# Reading a minibinder's interface with a cystine-binding protein

The target is the substrate-binding protein of a bacterial cystine ABC transporter, possibly a single domain of it.

Target sequence: MSALPKLRVICCDLPAPPLFERDANGERQGYEADVCRLLAAQLGFEVEWAYENWADFYPALHAGRGDFILCGQGISDYRKTLADFTAPYAVFDEAVMVKRGSPIRSVADLVGKRVGAIANSLNMALAETFTGAICVPFGGDSDDVLGDMVQAVRDGNIDAFVDDDVALVPLAEEEDLAIAFSVPTQNRWGIAVDKSRSQWRIEVDTALAALIADGRLQKAWEYWMPGLNYPFSR

Starting minibinder, 81 residues: MRRYQIQSSSYLPPEEAERYQRLIERFREIVEALKNGDEERAEELIDEMSRDDLEELYEFVKGFGDEQHRQVLSFIEKYLE

Computed backbone of the complex, before any changes:
Amino acid sequence: MSALPKLRVICCDLPAPPLFERDANGERQGYEADVCRLLAAQLGFEVEWAYENWADFYPALHAGRGDFILCGQGISDYRKTLADFTAPYAVFDEAVMVKRGSPIRSVADLVGKRVGAIANSLNMALAETFTGAICVPFGGDSDDVLGDMVQAVRDGNIDAFVDDDVALVPLAEEEDLAIAFSVPTQNRWGIAVDKSRSQWRIEVDTALAALIADGRLQKAWEYWMPGLNYPFSR
Amino acid sequence: MRRYQIQSSSYLPPEEAERYQRLIERFREIVEALKNGDEERAEELIDEMSRDDLEELYEFVKGFGDEQHRQVLSFIEKYLE
């Protein structure tokens, strides 16, 4: 058998389970990795990871250093100025995490409470809509901002924090953490394609639609994120 | 397990962060105006927004389950097509 051509995926090489991380063999695994492999197989390619730093994703796309970006790119008006996007391959809500046993159950319970969120993020924007909450920014140069917020809740330095539900569902399995409530923000993540490659975007969109229609995307979703409801109709 | 920020989609470059801060400030002002029964003020605040910003605010807030957010959403819907 001859080798398949490569589908070069622009992405970062930092762990973000359940979406991606390296397995014991050093291979990228997770929901996003499997979506890339399914798309590649549907299109007649073999995946090649084109690792870039976050800041270099769109420059790399424009320079032709990859065929698309698939790495947590929320579809937004700002990002549409940088690239064209496929239909979403994921939709995530946001959730509020607390120490297990906390009486916090709703936005109304956050009045006067310290609520953490990542600085310069949609999570912080959401937290700032919580009337009466005291927003506590996390970020800077930390390489584990989620871990910092988790530790702050455990220590009682904050009462709650906001993050994407995909990050929090695994943590809610721990005995001392709980999701207090979810906010159905329906954050849509898409595949970014260079604006000069509109036919390629159509081909990727068509491949993604096939994965949705025949249940392959749902199977990948349910394997990696069994705690989250699959958001697409077949 | 070390976890990195999985929301690269959630990261806001400076221009986007500034935009969302303006949207949230406007949201708070509309909430306060409607709490005070001042619909004229709420209309003024909406009229100052671009169509794109009003649509973005609506989409950002519409999933919230809080009654106060629902009241603001219902008010904003009058100004969308």

Every structure and outcome here is a computer's prediction, and none is a laboratory measurement.

The starting binder meets the site with an N-terminal loop and the sides of its helices. In the loop, binder S10 and L12 form backbone hydrogen bonds with target L122 and N120. Binder Y20, I24, F27, F60 and F64 cover a largely nonpolar patch that includes target L122, A125, L126 and T129. On another side of the site, binder P13 and E16 rest against target Y78.

Each mutant is made from the best design so far, called the reference, and is compared with it.

## 1. Positions 3, 24 and 64

What happens when R to D at position 3, I to V at position 24 and F to V at position 64 come together? Binder R3 grazes target D143, helical I24 lies against target A125, E128 and T129, and F64 reaches from a loop to target L126, T129 and V183.

The mutant is favored by the calculation and becomes the reference. Binder D3 contacts target P15, although it sits near the like charge of target D144. V24 keeps the same partners, while V64 keeps only target V183. Binder Q7 gains contact with target W54, and binder S10 loses a hydrogen bond to target L122. These contacts offer no clear reason for the gain, and no single swap can take the credit.

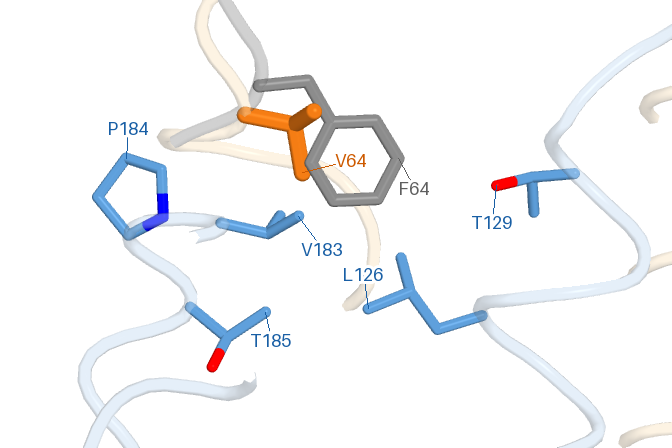
F to V at position 64 is shown near target L126, T129 and V183, with the old side chain gray, the new one orange and target residues blue. In every panel, a dashed line is a polar contact in that particular model; only those that persist from model to model count as bonds in the text.

## 2. Position 7

Binder Q7, in the N-terminal loop, now touches target L14 and W54. What does Q to F at position 7 do?

The calculation is indifferent, and the reference stays. The new ring contacts target C12 and W54, while elsewhere binder Q68 settles against target T131 and binder A17 leaves target N120. The mutant may simply trade contacts for others of similar worth.

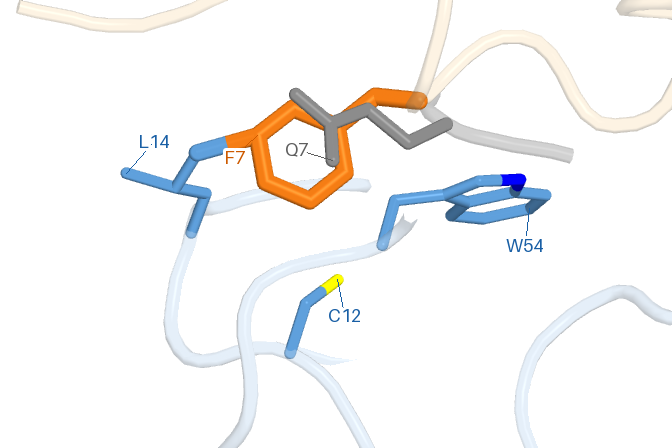
Q to F at position 7 is shown with target C12, L14 and W54.

## 3. Position 60

In the binder's third helix, F60 lies against target L122, A125 and L126. How does F to Y at position 60, which adds a hydroxyl, fare?

This swap is disfavored and is dropped. Y60 hydrogen bonds to the backbone of target L126 and touches target A125, L126 and T129, but it leaves L122, and the binder sits differently. Accommodating a polar group probably draws the ring away from a good nonpolar fit. A new hydrogen bond need not be a net gain, since both partners must give up water to form it.

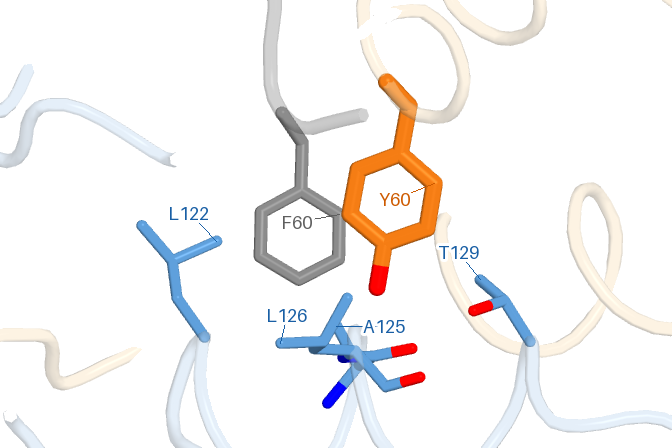
F to Y at position 60 is shown with target L122, A125, L126 and T129.

## 4. Position 12

Binder L12 nestles against target N120, S121 and L122, with a backbone hydrogen bond to N120. What follows from L to M at position 12?

The result is about even, so leucine stays. M12 retains the backbone bond and the contacts with target S121 and L122, but no longer packs against N120. Binder S8 gains contact with target I118. A flexible nonpolar chain of similar size seems an adequate substitute.

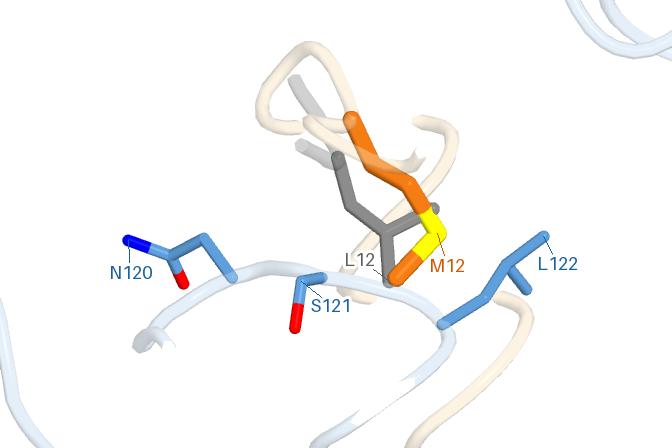
L to M at position 12 is shown with target N120, S121 and L122.

## 5. Position 6

Binder I6, also in the loop, has no consistent partner on the target. Does I to Y at position 6 change the verdict?

The calculation has no real preference, and the reference is kept. Y6 reaches target A119 and G139, and the binder repositions, with its S8 backbone bonding to target R79 and its E16 losing contact with target Y78. The gains and the loss plausibly cancel.

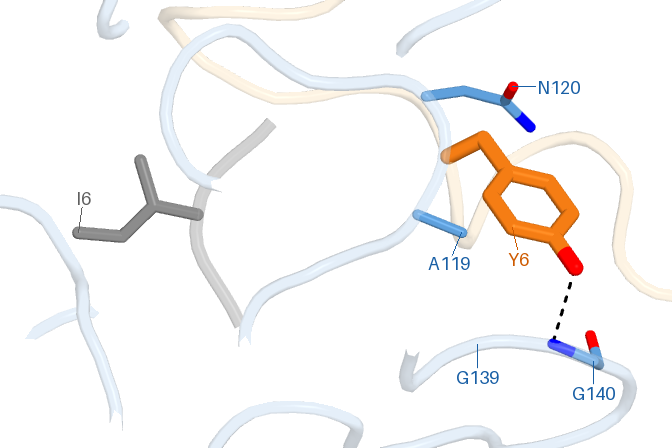
I to Y at position 6 is shown near target A119 and G139, with the old binder laid onto the new pose.

## 6. Position 12 again

What about L to F at position 12, which puts a ring where leucine touches target N120, S121 and L122?

The calculation disfavors it, and leucine remains. Like methionine, F12 keeps the backbone bond to target N120 and the contacts with S121 and L122. Farther away, binder F60 gains contact with target T129, while binder H69 loses its hydrogen bond to that residue. Lost packing against N120 cannot be the whole explanation, because methionine loses it without penalty. More likely, the rigid, bulky ring disturbs how the neighboring helices sit.

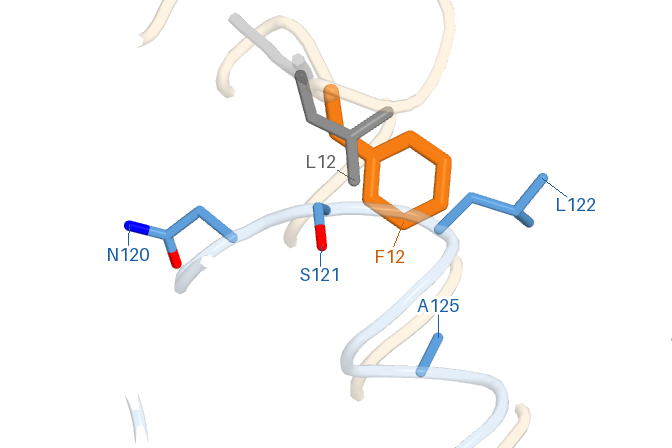
L to F at position 12 is shown with target N120, S121, L122 and A125.

## 7. Position 5

Binder Q5 makes only glancing contact with target P15 and the stretch from D143 to L146. What comes of Q to P at position 5?

Proline is favored by the calculation and joins the reference. Yet P5 has no consistent target contact, and binder Q7 loses its packing against target W54, so contacts do not explain the result. One possibility is that proline, by restricting the backbone, steadies a useful shape of the loop.

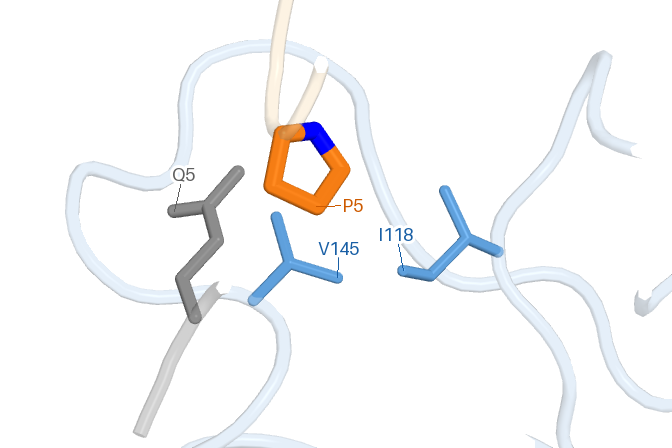
Q to P at position 5 is shown with target I118 and V145, with the old binder laid onto the new pose.

## 8. Position 11

Binder Y11 only skims target R79, N120 and S121. How does the design respond to Y to T at position 11?

It comes out roughly level, and tyrosine stays. T11 lightly brushes target I118, N120 and S121. Binder S10 loses its backbone bond to target L122, and binder L12 and Y20 lose packing against target N120 and A125, respectively. The ring appears dispensable in this reference, though it is unclear why those losses cost so little.

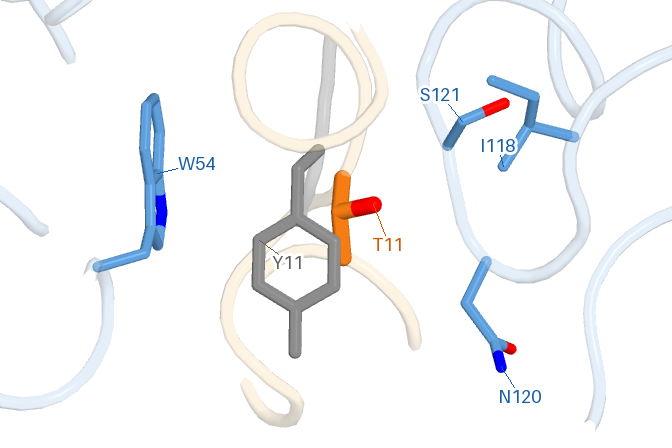
Y to T at position 11 is shown with target W54, I118, N120 and S121.

## 9. Position 27

In the binder's first helix, F27 leans on target T129. What is the effect of F to H at position 27?

Histidine is disfavored, so the reference keeps phenylalanine. H27 scarcely reaches target T129. The smaller, more polar ring probably covers this end of the patch less well.

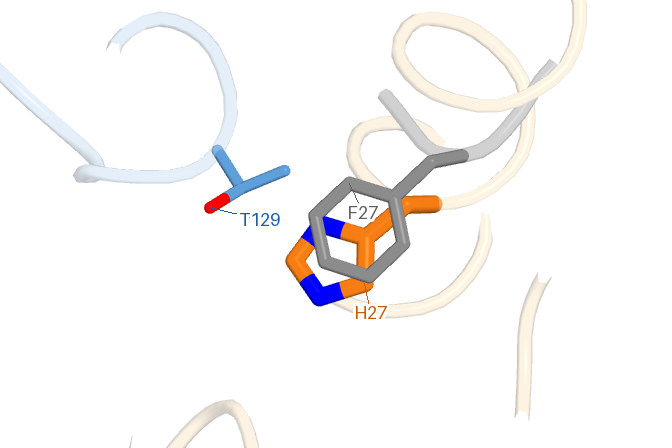
F to H at position 27 is shown with target T129.

## 10. Position 13

Binder P13 sits near the end of the loop, against target Y78. Where does P to M at position 13 lead?

It leads to a mutant that the calculation favors, which becomes the reference. M13 keeps target Y78 and also reaches target W54, Y58 and L82. The binder settles into a new position, its S10 hydrogen bonding to target D164 and its E16 lying against target R79. Methionine's long, pliable side chain suits a cluster of aromatic and aliphatic residues, and filling this one is the likely source of the gain, perhaps helped by the repositioning.

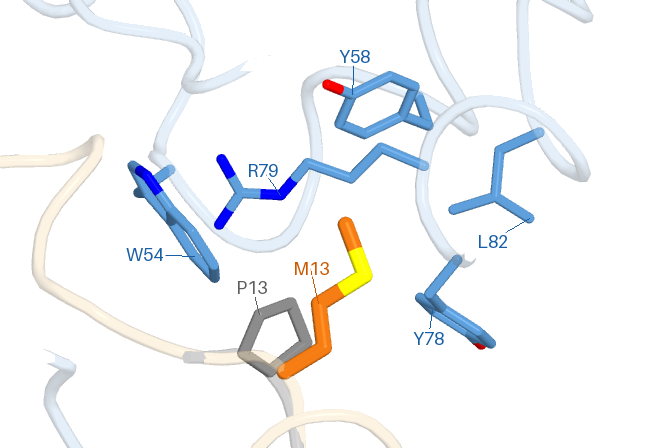
P to M at position 13 is shown with target W54, Y58, Y78, R79 and L82.

## 11. Position 16

Binder E16, in the first helix, now hydrogen bonds to target S76, rests against target Y78 and R79, and forms a salt bridge with R79. What does E to Q at position 16, similar in shape but uncharged, do?

This mutant is strongly disfavored and is set aside. Q16 keeps only the contact with target Y78. Binder S10 loses its bond to target D164, and binder Y11 loses its packing against target W54 and its backbone bond to R79. New contacts from binder S8 to target R79 and from binder V64 to target V183 do not compensate. The negative charge seems to secure R79 and, with it, the arrangement of the binder's loop.

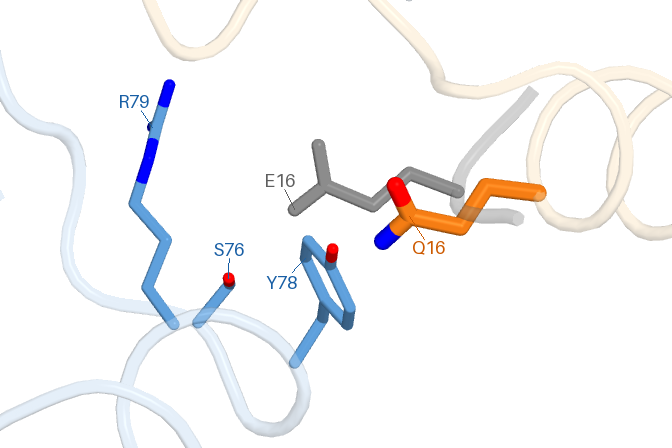
E to Q at position 16 is shown with target S76, Y78 and R79.

## 12. Positions 2, 7 and 9

What if R to E at position 2, Q to P at position 7 and S to G at position 9 are combined? Binder R2 has no regular partner, and Q7 grazes target I118, D163, D164 and W189. Binder S9 pairs backbones with target G72 and both touches and hydrogen bonds to target W189.

Neither design is clearly favored, and the reference stands. E2 brushes target D141, and P7 contacts target C12, F20 and C71. G9 keeps the backbone bond but loses target W189. The swaps may offset one another, or each may matter little.

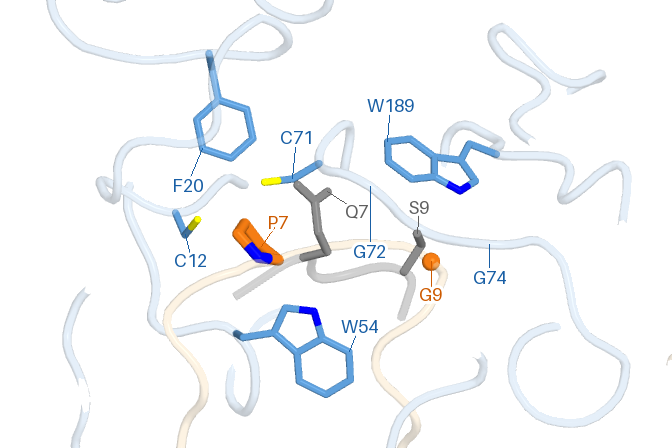
S to G at position 9 and Q to P at position 7 are shown near target C12, F20, C71, G72 and W189.

## 13. Positions 15, 27 and 66

How do E to S at position 15, F to Y at position 27 and D to N at position 66 fare together? Binder E15 lies against target Y78 and hydrogen bonds to it, F27 touches target T129, and D66, in a loop, touches target V107.

The calculation strongly disfavors the combination, and none of it is kept. Y27 still contacts target T129, but S15 hardly reaches target Y78, and N66 only skims target V107 and A108. Binder Y11 and M13 both lose target W54, and M13 also loses target Y58. Shortening residue 15 may loosen the fit around that aromatic cluster, but no swap is tested alone, so the blame stays unassigned.

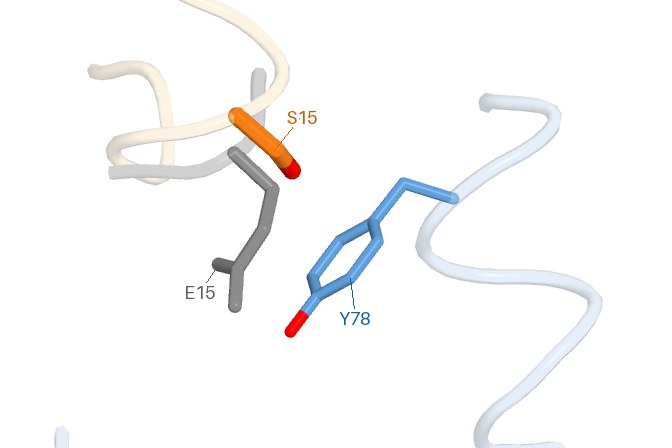
E to S at position 15 is shown with target Y78.

## 14. Position 7 again

What does Q to P at position 7 do by itself, replacing a glutamine that grazes target I118, D163, D164 and W189?

It makes no appreciable difference, and glutamine stays. P7 touches target C12, and binder S8 gains a hydrogen bond to target D164. With phenylalanine also neutral in an earlier reference, position 7 looks tolerant.

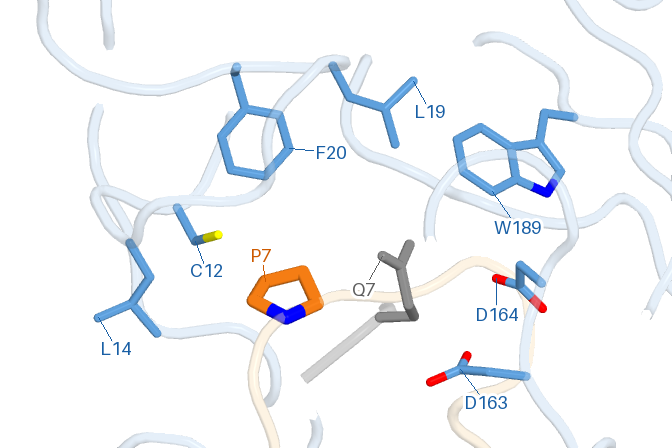
Q to P at position 7 is shown near target C12, D163, D164 and W189.

## 15. Position 43

Binder E43, in the second helix, makes no lasting contact with the target. Does E to L at position 43 matter?

The calculation rates the two about equally, so the reference is unchanged. The binder's placement moves, but L43 finds no partner either, presumably because it lies too far from the target.

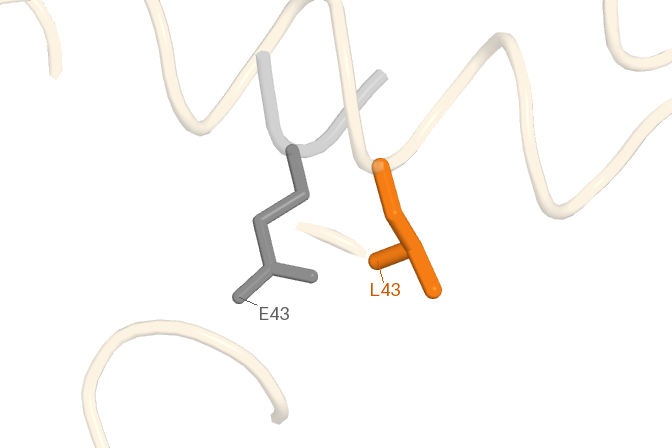
E to L at position 43 is shown, with no target residue close enough to be drawn.

## What this target wants

The best design overall is mutant 10. It carries R to D at position 3, Q to P at position 5, P to M at position 13, I to V at position 24 and F to V at position 64. The calculation strongly favors it over the start and predicts its interface with confidence.

Final sequence: MRDYPIQSSSYLMPEEAERYQRLVERFREIVEALKNGDEERAEELIDEMSRDDLEELYEFVKGVGDEQHRQVLSFIEKYLE

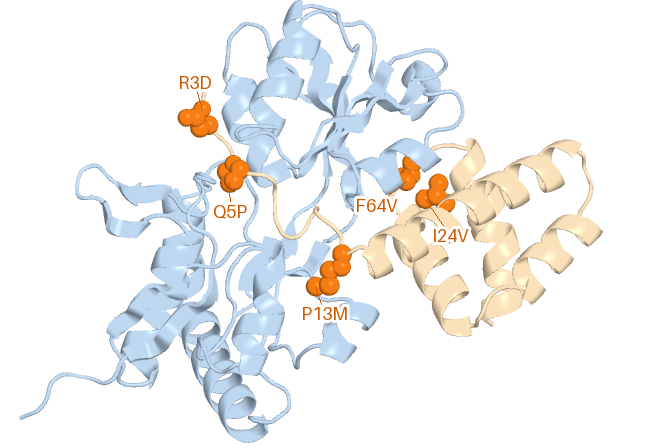
The final complex is shown with the target pale blue, the binder pale orange and the side chains that differ from the start as orange spheres.

The predictions favor a binder loop held by hydrogen bonds, many through its backbone, from positions 8 to 12 to target residues including G72, R79, N120 and L122. Binder position 12 suits leucine or methionine, and proline at position 5 helps without a lasting contact of its own.

Beside that loop, they favor a long, flexible nonpolar side chain at binder position 13, reaching target W54, Y58, Y78 and L82, and a negatively charged glutamate at position 16, facing target S76 and R79. Binder E15 against target Y78 is worth keeping, though that evidence comes from a combined mutant.

Over the target patch from L122 to T129, they favor nonpolar cover, supplied by binder Y20, V24, F27 and F60, with binder Q68 and H69 hydrogen bonding to target T131 and T129 at its edge. They weigh against removing the charge at binder position 16, a bulky ring at 12, histidine at 27 and an added hydroxyl at 60.